The target is a bacterial HicA family toxin from a type II toxin-antitoxin system: MNPRKETIRLLEAHGFLLARHGGNHDIYFHPETRLTIPVKRHDFDEDDMRYILKEAKIDKNQMGKRKGKK

The starting antibody Fv: VH: QVKLVESGGGVVQPGRSLRLSCEASGFTFSDYYDHWVRQAPGKGLEWVAVINVDLGLIYYADSVKGRFTISRDNSKNTVFMQMDSLRAEDTAVYYCHRLVDDGDVTRIYWGQGTLVTVSS VL: DIQMTQSPSTLSASVGDRVTITCRASQFIFDDLAWYQQKPGKAPKLLIYKIDELASGVPSRFSGSGSETHFTLTISSLQPDDVATYYCQEYLSLLITFGQGTKVEIK

The site lies mostly on the target's strands, where Ala19, Ile27, Phe29 and Pro38 offer nonpolar surface among Arg20, His21, His25, Arg34 and Thr36. Neighbouring loops contribute Gly22, Gly23 and Pro31.

Numbering is sequential along each chain. Antibody residues are marked VH or VL, and unmarked residues are the target's. Each round is compared with the parent sequence, the best design so far. All structures and binding effects here are predictions, and none has been measured.

## Round 1

VH Leu55 touches Ala19, VH Leu57 and VH Tyr59 meet Phe29 and Pro31, and VL Leu92 lies against Ile27 and Pro38. What happens with phenylalanine, proline, leucine and tyrosine in their respective places?

The calculation strongly disfavors the set. It finds no reliable binding arrangement, so contacts cannot single out a cause.

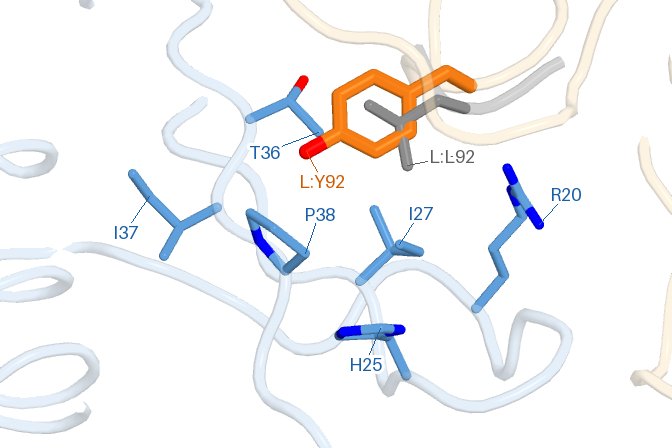
Tyrosine in place of VL Leu92 near Ile27 and Pro38, with the old side chain gray, the new one orange and target residues blue. The close-ups each come from a single predicted structure, whose polar contacts are dashed; the discussion ignores those that don't recur across predictions.

## Round 2

VL Asp32 forms a salt bridge with Arg20 and hydrogen-bonds to His25. How does threonine in its place fare, alongside tyrosine in place of VL Leu92, the neighbour of Ile27 and Pro38?

This pair is disfavored. The threonine only grazes Arg20, while the tyrosine keeps the backbone hydrogen bond to Arg20 but trades Pro38 for Thr36. Lost polar contacts or altered packing could be responsible.

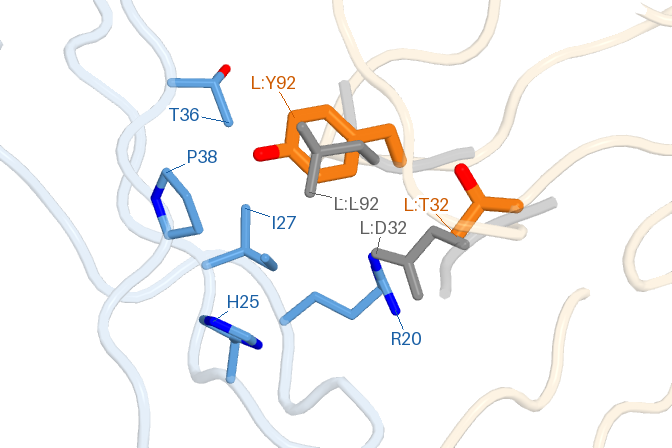
Threonine at VL 32 and tyrosine at VL 92, with Arg20, His25, Ile27 and Pro38.

## Round 3

VH Leu57, in CDR-H2, rests against Phe29 and Pro31. What does alanine in its place do?

The calculation disfavors it. Alanine makes no lasting target contact, and VH Tyr59 loses its hydrogen bond to the Pro31 backbone. A methyl group is probably too short to cover this nonpolar patch.

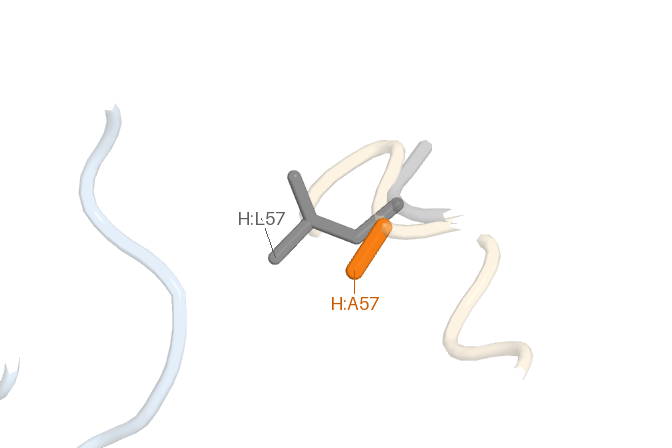
Alanine in place of VH Leu57, with the old binder laid onto the new pose and no target residue near enough to draw.

## Round 4

VH Tyr33 and VH Tyr59 hydrogen-bond to the backbones of Ala19 and Pro31, VL Phe30 covers His25 and Pro38, and VL Asp32 pairs with Arg20. What follows from tryptophan, leucine, tyrosine and methionine in their respective places?

The combination is disfavored. All four still touch the target, but both backbone hydrogen bonds disappear, and the methionine meets Ile27 instead of Arg20. Giving up several polar contacts together may explain the result.

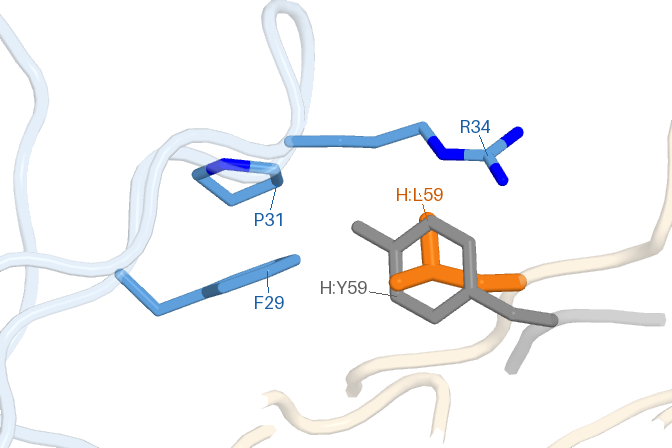
Leucine in place of VH Tyr59, with Phe29, Pro31 and Arg34.

## Round 5

VH Asp104, in CDR-H3, has no persistent contact, while VL Leu94 touches Ala19 and Phe29. How do glycine in place of the first and isoleucine in place of the second compare?

The calculation favors them, and both enter the parent sequence. Glycine brushes Gly22 and Gly23, isoleucine retains Phe29, and VL Ser93 gains a hydrogen bond to Thr36. Either mutation might let its loop settle more comfortably.

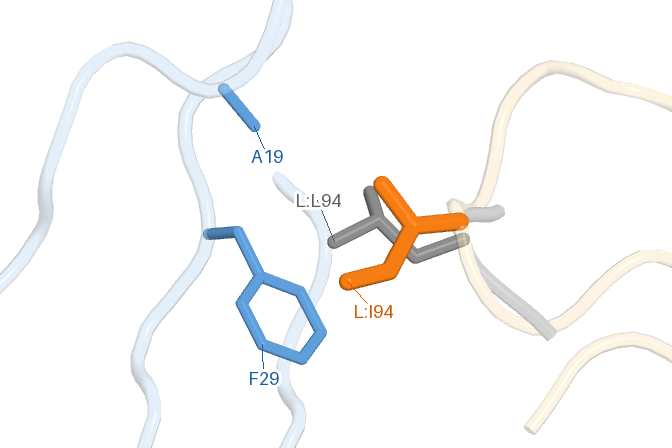
Isoleucine in place of VL Leu94, with Ala19 and Phe29.

## Round 6

VL Phe30, in CDR-L1, now contacts His25, Pro38 and Lys40. What is the effect of valine in its place?

Valine is favored and carried forward. It gives up Lys40 but keeps the other two, and VL Phe28 now reaches Pro38. The compact nonpolar side chain seems to leave room for its neighbour's ring.

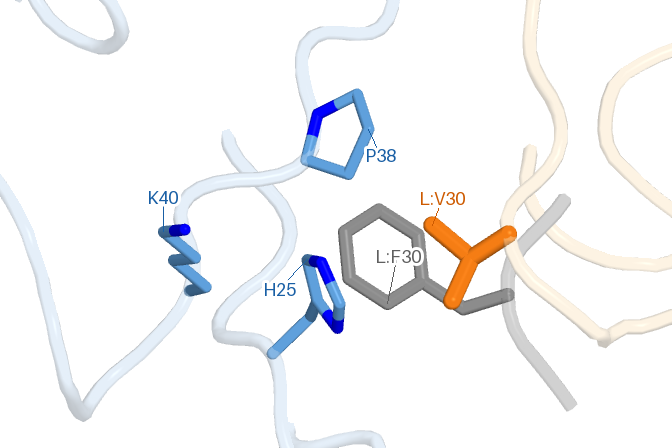
Valine in place of VL Phe30, with His25, Pro38 and Lys40.

## Round 7

VH Asp31, VH Val53, VH Asp102 and VL Ile96 all lack stable target contacts. What comes of glutamate in place of each aspartate and threonine in place of the other two?

The calculation favors the set, and all four join the parent sequence. Only VH Glu31 engages the target, leaning on Arg20 and hydrogen-bonding to the side chain and backbone of His21. Its extra reach is a plausible explanation, though it is not tested alone.

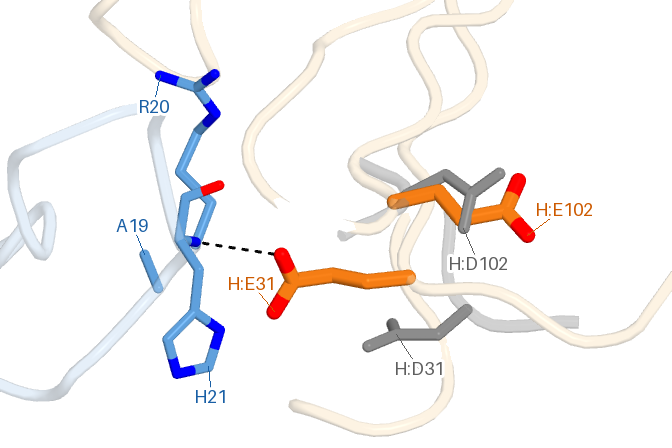
Glutamates at VH 31 and VH 102, with Ala19, Arg20 and His21.

## Round 8

VL Phe28 and VL Val30 share Pro38, and the valine also touches His25. How does the design respond to isoleucine in place of the phenylalanine and asparagine in place of the valine?

It is heavily disfavored. Isoleucine shifts to Tyr51, on a target helix, and asparagine hydrogen-bonds to His25. Neither covers Pro38, suggesting that the new bond cannot make up for lost nonpolar packing.

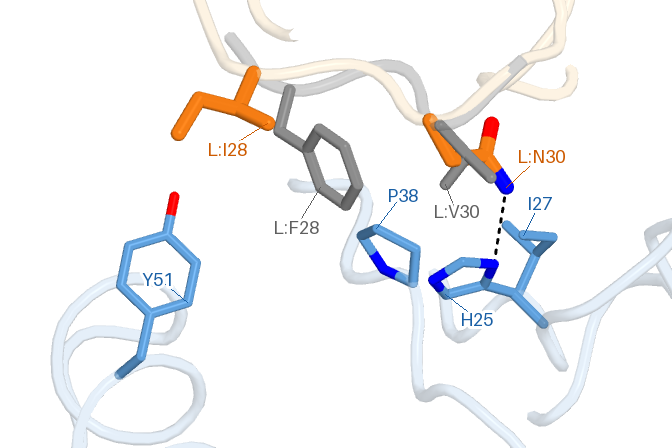
Isoleucine at VL 28 and asparagine at VL 30, with His25, Pro38 and Tyr51.

## Round 9

VH Tyr33 holds Ala19, VH Tyr59 spans Phe29, Pro31 and Arg34, and VL Phe28 and VL Leu92 both touch Pro38. What if tryptophan, leucine, serine and tryptophan take their respective places?

The calculation disfavors this by a wide margin. VL Trp92 preserves the leucine's contacts, but serine loses touch with the target, VH Leu59 keeps only Phe29, and both tyrosines' hydrogen bonds vanish. Several losses probably add up.

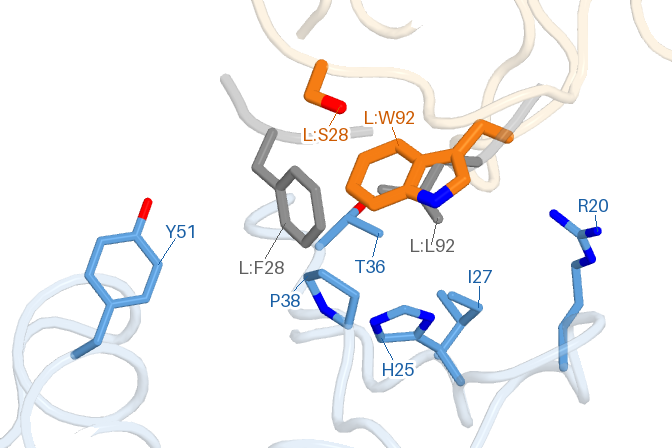
Tryptophan at VL 92 and serine at VL 28, with Ile27, Thr36 and Pro38.

## Round 10

VH Glu31 bonds to His21, VH Tyr33 bonds to Ala19, VH Asp101 forms a salt bridge with Arg20, and VL Ile94 touches Phe29. How do leucine, tryptophan, threonine and leucine fare in their respective places?

They are strongly disfavored. Tryptophan keeps the Ala19 bond and VL Leu94 adds contact there, but VH Leu31 merely skims Ala19 and threonine turns to His21. Removing two acidic groups beside the positive Arg20 is a likely cost.

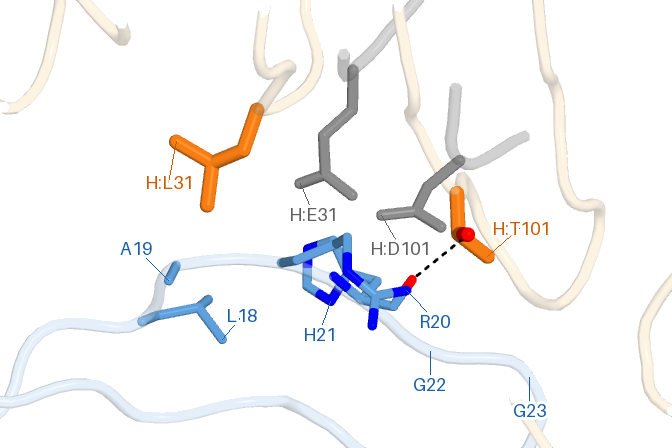
Leucine at VH 31 and threonine at VH 101, with Ala19, Arg20 and His21.

## Round 11

VH Gly104 brushes the target's glycine loop, VH Thr106 hydrogen-bonds to Arg20, VL Phe28 covers Pro38, and the VL Tyr91 backbone also bonds to Arg20. What results from threonine, aspartate, tryptophan and aspartate in their respective places?

The calculation disfavors the change. Threonine meets Gly23 and tryptophan adds His25, but both aspartates hardly reach Arg20, and two hydrogen bonds to it are lost. Negative charge apparently cannot substitute for good placement.

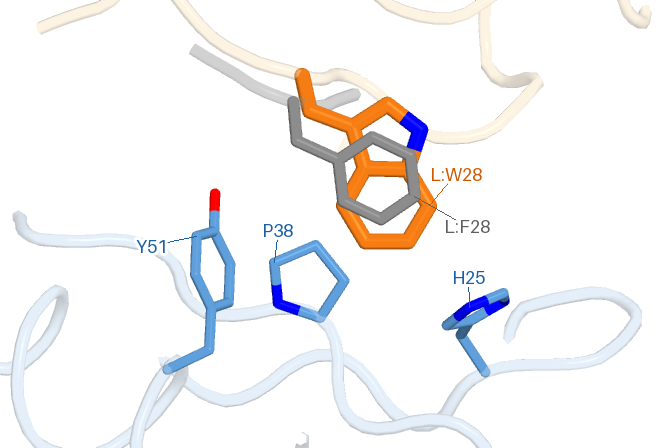
Tryptophan in place of VL Phe28, with His25, Pro38 and Tyr51.

## Round 12

VH Tyr33, in CDR-H1, lies on Ala19 and hydrogen-bonds to its backbone. What does arginine in its place do?

The calculation is essentially indifferent, and tyrosine stays. Arginine lies against Arg20 despite their like charges, and VH Glu31 loses its His21 bonds. New contacts, including a backbone bond between VH Gly104 and Gly23, may compensate.

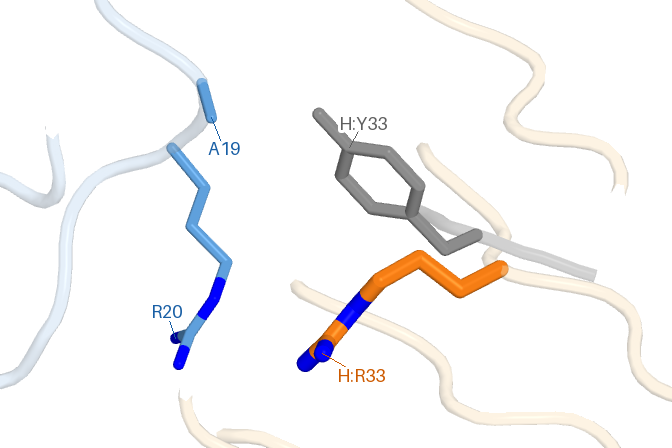
Arginine in place of VH Tyr33, with Ala19 and Arg20.

## Round 13

VL Asp32 makes a salt bridge with Arg20. How does asparagine, similar in shape but uncharged, do in its place?

It comes out about even, and aspartate is retained. Asparagine hydrogen-bonds to Arg20, so a well-placed polar group appears sufficient here.

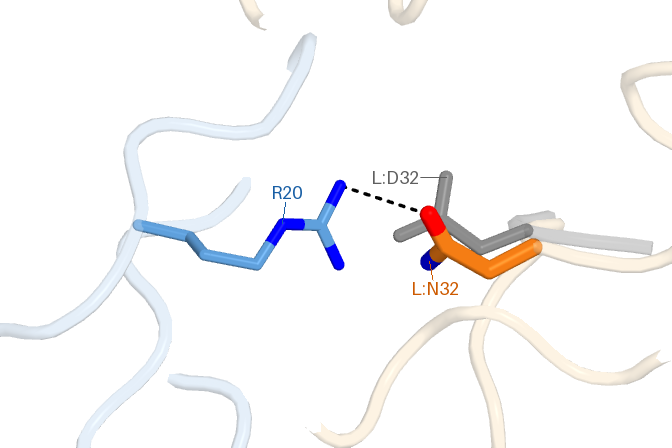
Asparagine in place of VL Asp32, with Arg20.

## Round 14

VH Gly104 sits by Gly22 and Gly23, while VH Thr106 and the backbones of VL Tyr91 and VL Leu92 hydrogen-bond to Arg20. What happens with tyrosine, phenylalanine, aspartate and tyrosine in their respective places?

The set is sharply disfavored, and no dependable model of the complex emerges. Three new rings might crowd the interface, but there are no contacts to confirm this.

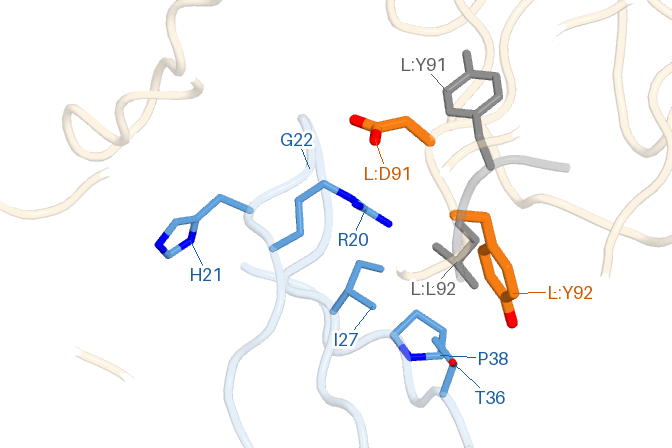
Aspartate at VL 91 and tyrosine at VL 92, with Arg20, Ile27 and Pro38.

## Round 15

VH Gly104 lightly touches Gly22 and Gly23, and VL Ile94 meets Phe29. How do aspartate in place of the glycine and leucine in place of the isoleucine compare?

The calculation disfavors this return to the starting residues. Aspartate gains a salt bridge with Arg41 and leucine regains Ala19, but VH Glu31 loses its bonds to His21 and VL Ser93 its bond to Thr36. The local gains seem to come at the expense of the wider fit.

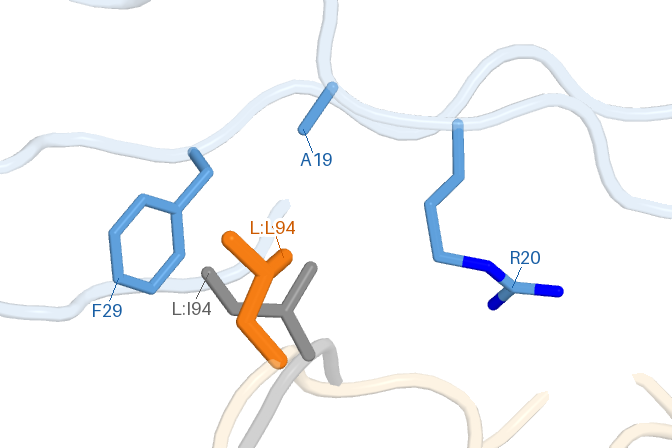
Leucine in place of VL Ile94, with Ala19, Arg20 and Phe29.

## What the target wants

The best design combines the mutations of rounds 5, 6 and 7, and the calculation favors it far above the start, with a confidently modelled interface: VH: QVKLVESGGGVVQPGRSLRLSCEASGFTFSEYYDHWVRQAPGKGLEWVAVINTDLGLIYYADSVKGRFTISRDNSKNTVFMQMDSLRAEDTAVYYCHRLVDEGGVTRIYWGQGTLVTVSS VL: DIQMTQSPSTLSASVGDRVTITCRASQFIVDDLAWYQQKPGKAPKLLIYKIDELASGVPSRFSGSGSETHFTLTISSLQPDDVATYYCQEYLSILTTFGQGTKVEIK

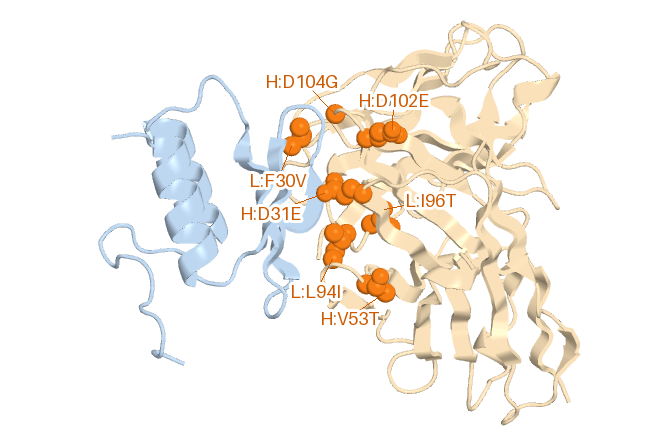
The final complex, with the target pale blue, the binder pale orange and side chains that differ from the start as orange spheres.

The predictions favor surrounding Arg20 with well-placed polar partners: VH Asp101, VH Thr106, aspartate or asparagine at VL 32, and the backbones of VL 91 and VL 92. Nearby, VH Glu31 reaches His21, and VH 33 accepts tyrosine or arginine.

Around Pro38 they favor nonpolar cover from VL Phe28, VL Leu92 and a compact valine at VL 30. Phe29 is covered by VH Tyr59 and VL Ile94, the latter favored together with glycine at VH 104. At VH 57, leucine is preferred to alanine, although its final contact is with Leu17.

The changes to avoid, mostly judged in combinations, are those that uncover Pro38, strip polar partners from Arg20, put leucine in place of VH Tyr59, or put a large ring at VL 92.